Designing a minibinder against YncA

The target is the L-amino acid N-acyltransferase YncA from Pseudomonadota, and the binder is a 94-residue helical miniprotein.

Target sequence: MRIRSAQPEDVAAIADCARLAFGQYSAAIGRDPAPMKADFAAHVAAREAHVAVSESGAFLGYVVLLPRADHLYLDALAVMPEAAGHGIGRALVAFAEDQARELGLARLDLCTNQRMTANLTLYPHLGFSETGRGHEDGYDRVFYTKRLGPDNGERE

Starting design: KRRMTKKQQLIAWILRAILREGIKKVKKRIEEAEEKGEDAKKLKEKRNKIYLLGFIALLTLEEIAASPKGSPEQKKLKKKFGETLKEIGEVLAQ

The binder's second helix lies against a short target helix and the neighboring loops, making contact through Tyr51, Phe55, Leu58, Leu59 and Glu62. Its first helix adds Gln9, Arg16 and Lys27. Every structure and binding outcome here is computed rather than measured.

Each round mutates the baseline, the best design so far. Mutated residues always belong to the binder, and their contact partners to the target.

1. What follows from arginine 2 to glutamine, arginine 16 to asparagine, tyrosine 51 to phenylalanine and phenylalanine 55 to leucine? Arg2 has no stable partner, Arg16 and Tyr51 hydrogen-bond to Ala46's backbone and Asp39 respectively, and Phe55 rests against Gln7, Pro8, Val44, Ala45 and Arg47. Prediction: The set greatly impairs binding. No reliable complex emerges, and blame cannot be assigned among the mutations.

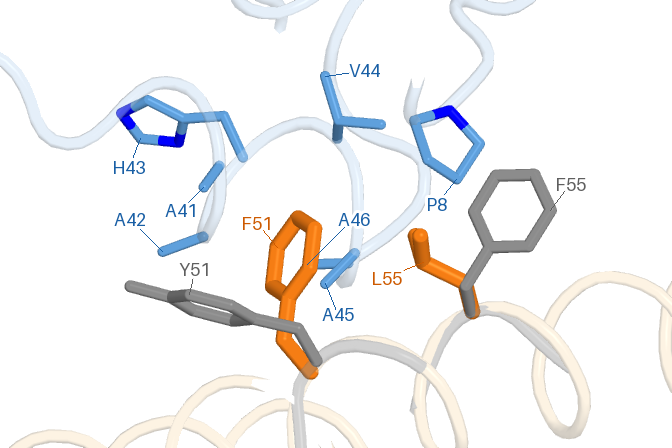
Phenylalanine 55 to leucine and tyrosine 51 to phenylalanine, overlaid on the baseline near target Pro8 and Ala41 through Ala46, with old side chains gray, new ones orange and target residues blue. These views use one predicted model apiece and draw its polar contacts as dashes; the text follows the consensus of the predictions, so the two can differ.

2. How do arginine 16 to glutamate, lysine 27 to glutamate, tyrosine 51 to tryptophan and glutamate 62 to arginine fare? Arg16 touches Ala46 and Glu48, Lys27 and Tyr51 engage Asp39, and Glu62 pairs with Arg47. Prediction: Binding diminishes sharply, leaving no dependable pose. Three charge reversals would put like charges together, a plausible cause.

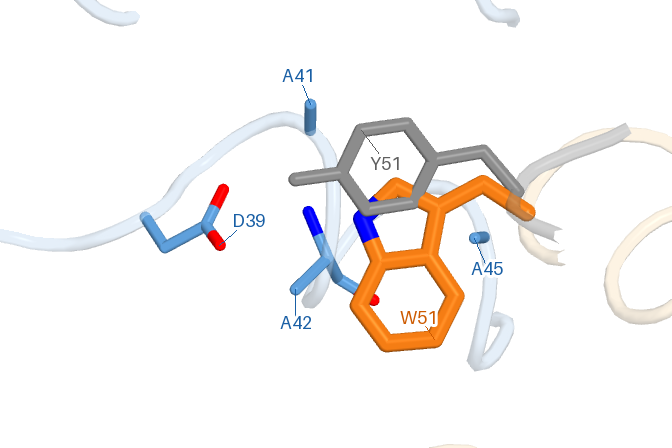
Tyrosine 51 to tryptophan, overlaid on the baseline near target Asp39, Ala41, Ala42 and Ala45.

3. What does phenylalanine 55 to leucine do alone? This second-helix ring sits between Pro8 and the stretch from Val44 to Arg47. Prediction: It severely impairs binding, and the binder's placement becomes uncertain. Leucine is hydrophobic too, but probably cannot cover the same surface as a broad, flat ring.

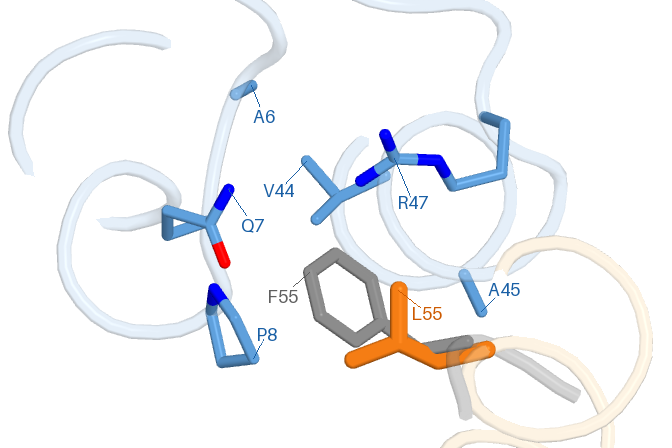
Phenylalanine 55 to leucine near target Pro8, Val44, Ala45 and Arg47.

4. What about leucine 58 to asparagine, glycine 82 to aspartate, glutamate 87 to lysine and glutamate 90 to lysine? Leu58 leans on Ala46 and Arg47; the others, in the third helix, have no lasting partners. Prediction: Binding is essentially unchanged. Asn58 keeps both contacts and hydrogen-bonds to Ala45's backbone, perhaps offsetting lost hydrophobic packing.

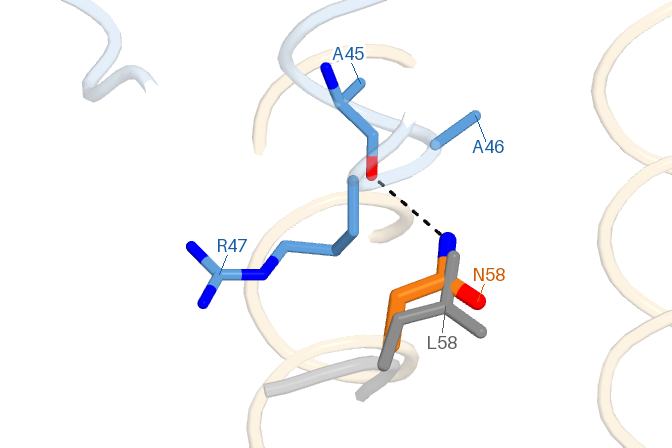
Leucine 58 to asparagine beside target Ala45, Ala46 and Arg47.

5. How does phenylalanine 55 to tyrosine compare? Besides its ring contacts, Phe55 shares a backbone-to-backbone hydrogen bond with Ala45. Prediction: The mutation boosts binding and enters the baseline. Tyr55 keeps every contact and adds a hydrogen bond to Arg47, so the hydroxyl likely supplies a polar link without disturbing the ring's fit.

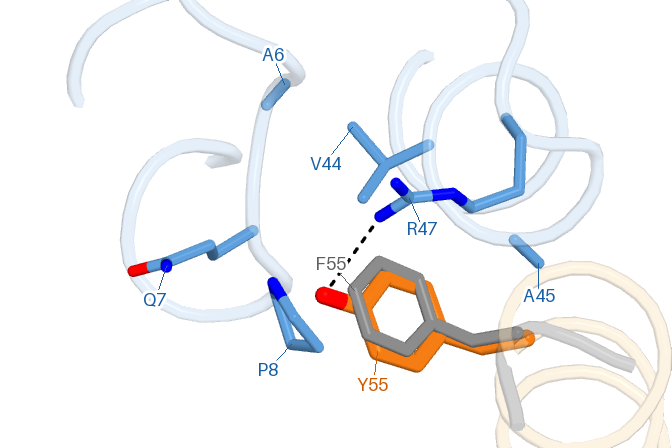
Phenylalanine 55 to tyrosine near target Gln7, Pro8, Ala45 and Arg47.

6. What comes of arginine 3 to isoleucine, glutamine 9 to leucine, tyrosine 51 to tryptophan and tyrosine 55 to aspartate? Arg3 now touches Glu102, Gln9 meets Leu103, and the tyrosines lie on either side of Ala45. Prediction: Binding is heavily diminished, with no credible pose. Losing the ring at 55 could suffice, judging by round 3.

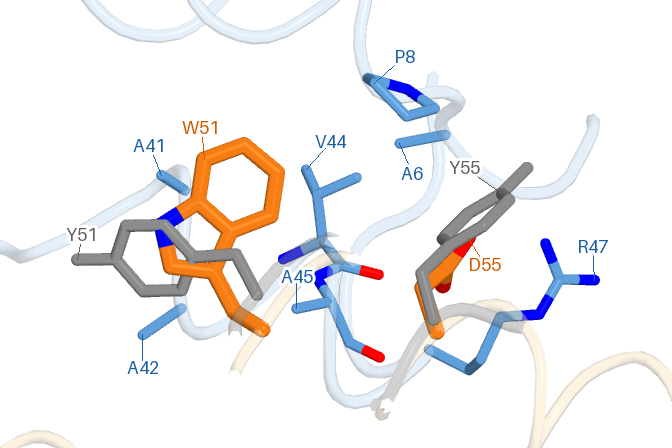
Tyrosine 55 to aspartate and tyrosine 51 to tryptophan, overlaid on the baseline near target Pro8, Ala42 and Ala45.

7. What happens with tyrosine 55 to tryptophan? Tyr55 both nestles against Pro8 and hydrogen-bonds to Arg47. Prediction: This impairs binding. Trp55 retains the packing but trades the Arg47 hydrogen bond for one to Ala6's backbone. The site seems to accommodate a larger ring while preferring tyrosine's shape and hydroxyl.

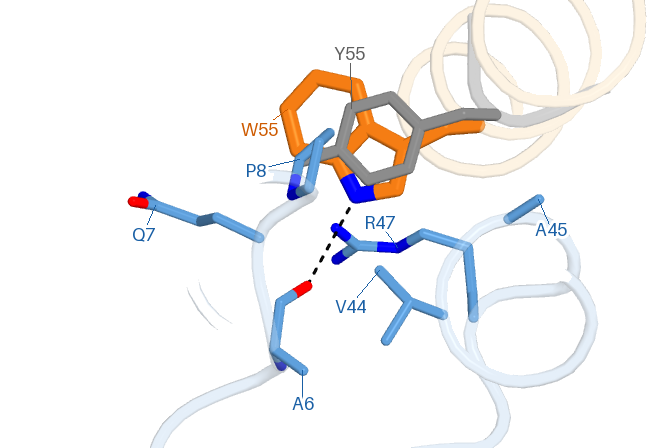
Tyrosine 55 to tryptophan near target Ala6, Pro8 and Arg47.

8. Where do arginine 3 to glutamate, glutamine 9 to glutamate, tyrosine 51 to phenylalanine and glutamate 62 to alanine lead? The original residues contact Glu102, Leu103, Asp39 and Arg47, respectively. Prediction: Together they strongly diminish binding, and no trustworthy arrangement appears despite Tyr55 remaining. Removing the hydroxyl at 51 and the charge at 62 may cost two polar anchors.

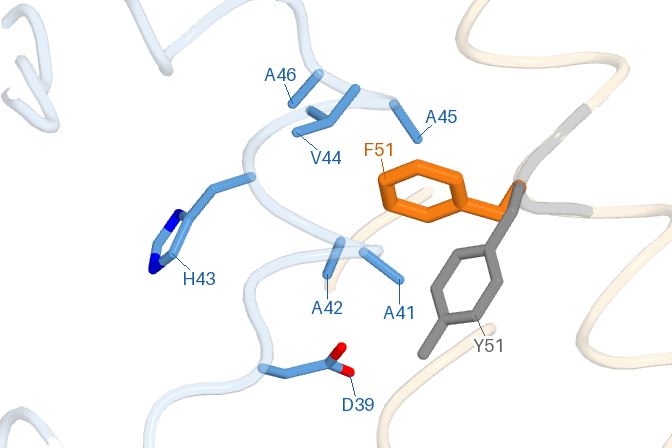
Tyrosine 51 to phenylalanine, overlaid on the baseline near target Asp39, Ala41, Ala42 and Ala45.

9. What results from lysine 6 to glutamate, arginine 16 to glutamine, tyrosine 55 to arginine and glutamate 62 to glutamine? Lys6 grazes Leu103, Arg16 meets Ala46 and Glu48, and Tyr55 and Glu62 hold Arg47. Prediction: Binding is greatly impaired and the pose is unresolved. Target Arg47 would lose its acidic partner and face another arginine, which may contribute.

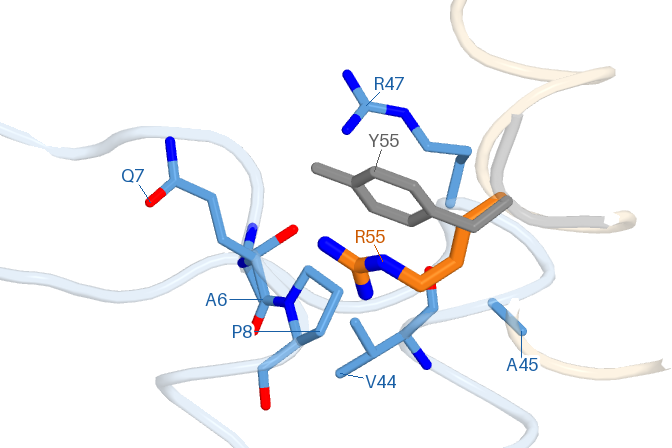
Tyrosine 55 to arginine, overlaid on the baseline near target Pro8, Val44 and Arg47.

10. How do tyrosine 51 to arginine, tyrosine 55 to phenylalanine, leucine 58 to glycine and leucine 59 to valine perform? These second-helix residues cover Ala41, Ala42, Ala45, Ala46 and Arg47. Prediction: They diminish binding drastically, yielding no convincing complex. Much nonpolar surface goes, and glycine may also loosen the helix.

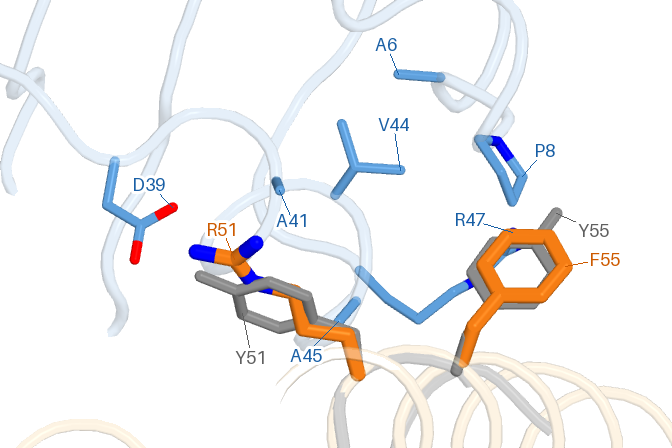
Tyrosine 55 to phenylalanine and tyrosine 51 to arginine, overlaid on the baseline near target Pro8, Asp39 and Arg47.

11. What about arginine 3 to histidine, threonine 5 to asparagine, isoleucine 23 to threonine and glutamate 87 to lysine? Arg3, in the opening loop, lies against Glu102, and first-helix Ile23 brushes Asp39 and Ala42; the others have no regular partners. Prediction: The combination improves binding, and all four join the baseline. His3 only skims Glu102 and the rest make no lasting contact, so the interface does not explain the gain or single out a mutation.

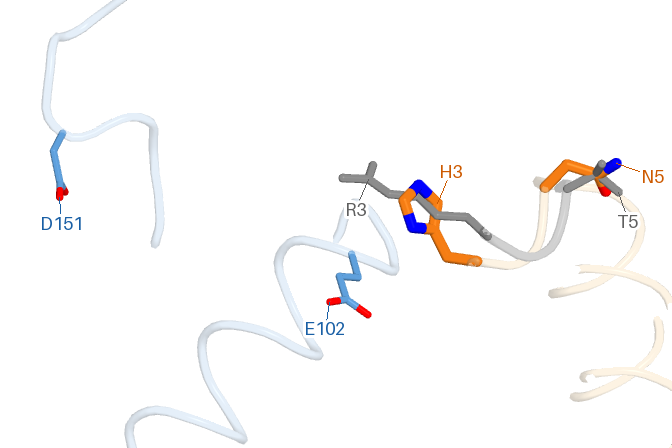
Arginine 3 to histidine and threonine 5 to asparagine near target Glu102 and Asp151.

12. Does glycine 54 to alanine matter? This second-helix glycine lightly touches Ala45. Prediction: Binding holds level. Ala54 still only grazes Ala45, while binder Leu19 gains contact with Ala45 and Ala46. A methyl group apparently fits without adding much.

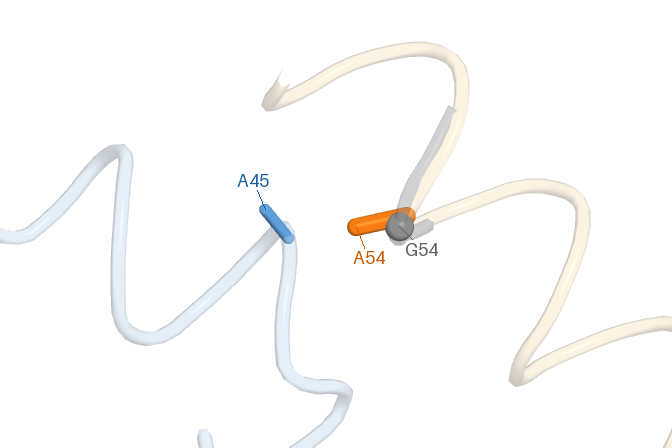
Glycine 54 to alanine beside target Ala45.

13. What does leucine 52 to alanine do? Leu52 neighbors binder Tyr51 but has no persistent target contact. Prediction: Binding stays about the same. Ala52 is likewise unengaged, though Tyr51 now also packs against Asp39. The leucine's bulk seems dispensable.

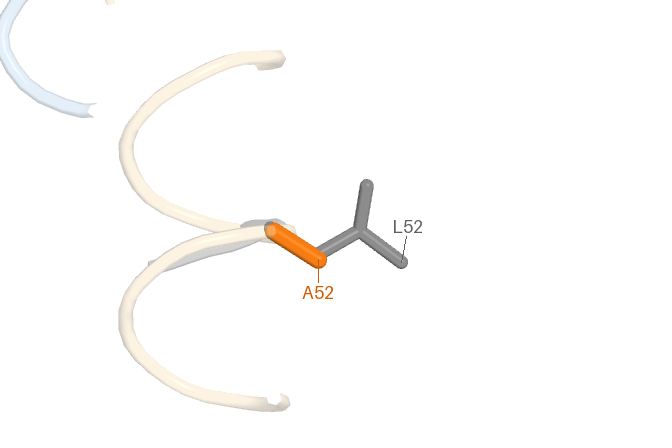
Leucine 52 to alanine, with no target residue close enough to draw.

14. What follows from tyrosine 55 to phenylalanine, leucine 58 to asparagine, lysine 78 to glutamate and glycine 82 to aspartate? Tyr55 and Leu58 both contact Arg47; the third-helix pair has no stable partners. Prediction: Binding is sharply impaired. Phe55 keeps its packing but lacks the Arg47 hydrogen bond, while Asn58 again bonds to Ala45's backbone. Undoing round 5 probably contributes, though the contacts hardly explain so large a drop.

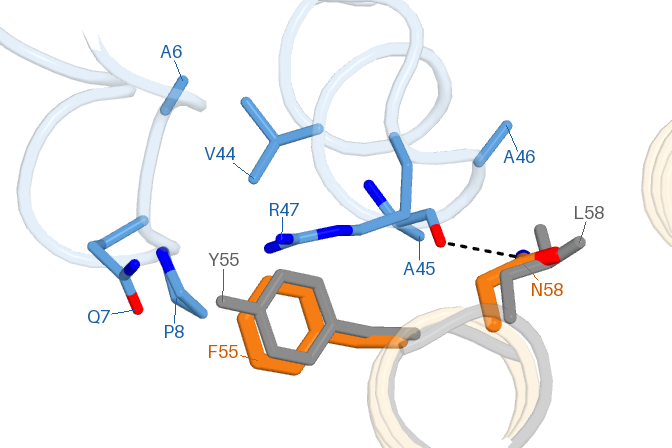
Tyrosine 55 to phenylalanine and leucine 58 to asparagine near target Pro8, Ala45, Ala46 and Arg47.

15. How do arginine 2 to lysine, glutamine 8 to histidine, glutamine 9 to arginine and leucine 58 to asparagine fare? The first two lack regular partners, Gln9 rests on Leu103, and Leu58 on Ala46 and Arg47. Prediction: The set diminishes binding substantially. Arg9 swaps its packing for a hydrogen bond to Leu103's backbone, and Asn58 bonds to Ala45's. Extra hydrogen bonds need not help, perhaps because polar groups must first shed water.

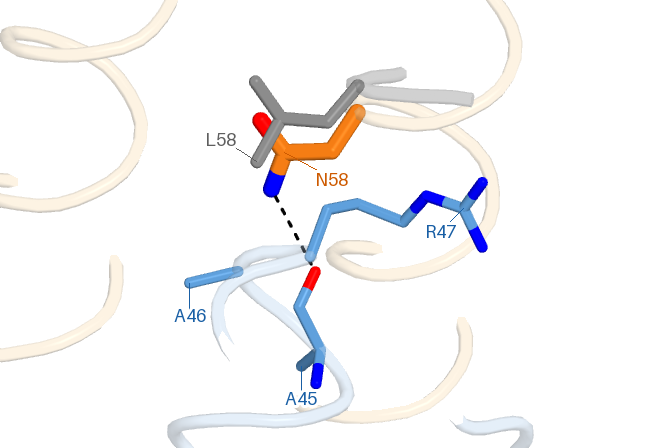
Leucine 58 to asparagine beside target Ala45, Ala46 and Arg47.

16. What comes of arginine 16 to methionine, tyrosine 51 to valine, leucine 58 to glutamate and glutamate 62 to aspartate? Arg16 now forms a salt bridge with Glu48, Tyr51 bonds to Asp39, and Leu58 and Glu62 meet Arg47. Prediction: Binding is severely impaired, with no reliable placement. Methionine and valine cannot make those polar links, and aspartate may be too short to reach Arg47.

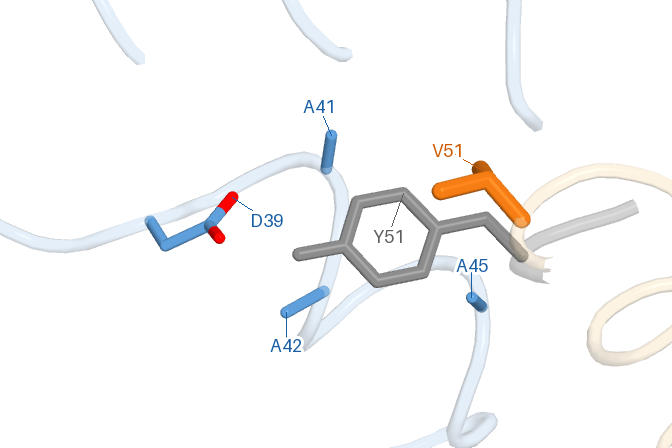
Tyrosine 51 to valine, overlaid on the baseline near target Asp39, Ala41, Ala42 and Ala45.

17. Does serine 67 to alanine make a difference? Ser67 sits in a loop without sustained target contact. Prediction: Binding is virtually unaffected. Ala67 finds no partner either, suggesting that the hydroxyl does little here.

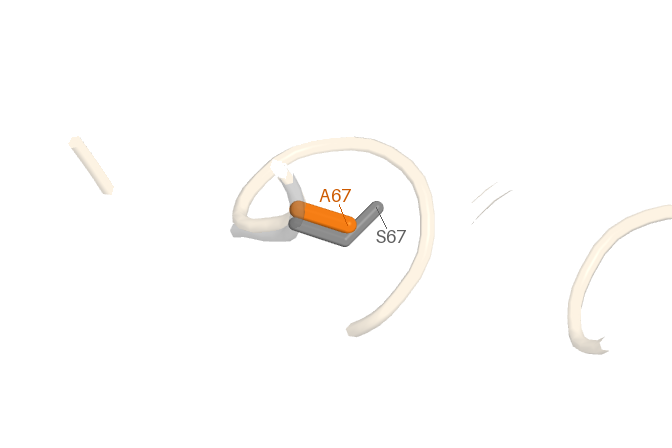
Serine 67 to alanine, with no target residue close enough to draw.

The best design comes from round 11 and carries His3, Asn5, Thr23, Tyr55 and Lys87. Together these mutations are predicted to boost binding greatly over the start, with a confidently modelled interface.

Final design: KRHMNKKQQLIAWILRAILREGTKKVKKRIEEAEEKGEDAKKLKEKRNKIYLLGYIALLTLEEIAASPKGSPEQKKLKKKFGETLKKIGEVLAQ

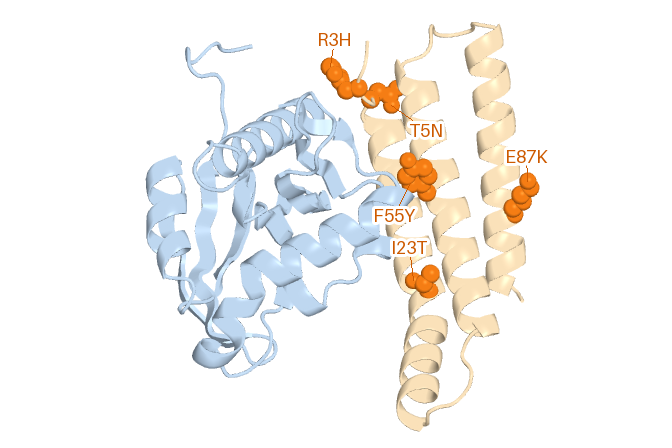
The whole final complex, with the target pale blue, the binder pale orange and side chains that differ from the start as orange spheres.

What does YncA want from a binder? The predictions most clearly favor tyrosine at binder position 55, its ring against target Gln7, Pro8, Val44 and Ala45 and a hydrogen bond reaching Arg47. Phenylalanine and tryptophan do less well there, and leucine much less.

They also favor keeping binder Tyr51 over the target's alanine-rich helix and bonded to Asp39, with nonpolar Leu58 and Leu59 against Arg47 and Gln9 on Leu103. Complementary charges surround this patch: binder Arg16 with Glu48, Lys27 with Asp39, and Glu62 with Arg47. None of these positions is mutated alone, so their individual weight is uncertain.

On these predictions, avoid losing the ring at 55, reversing the paired charges or stripping several contacts at once. Asparagine at 58 is doubtful, appearing in one neutral set and two large losses, whereas positions 52, 54 and 67 each tolerate alanine.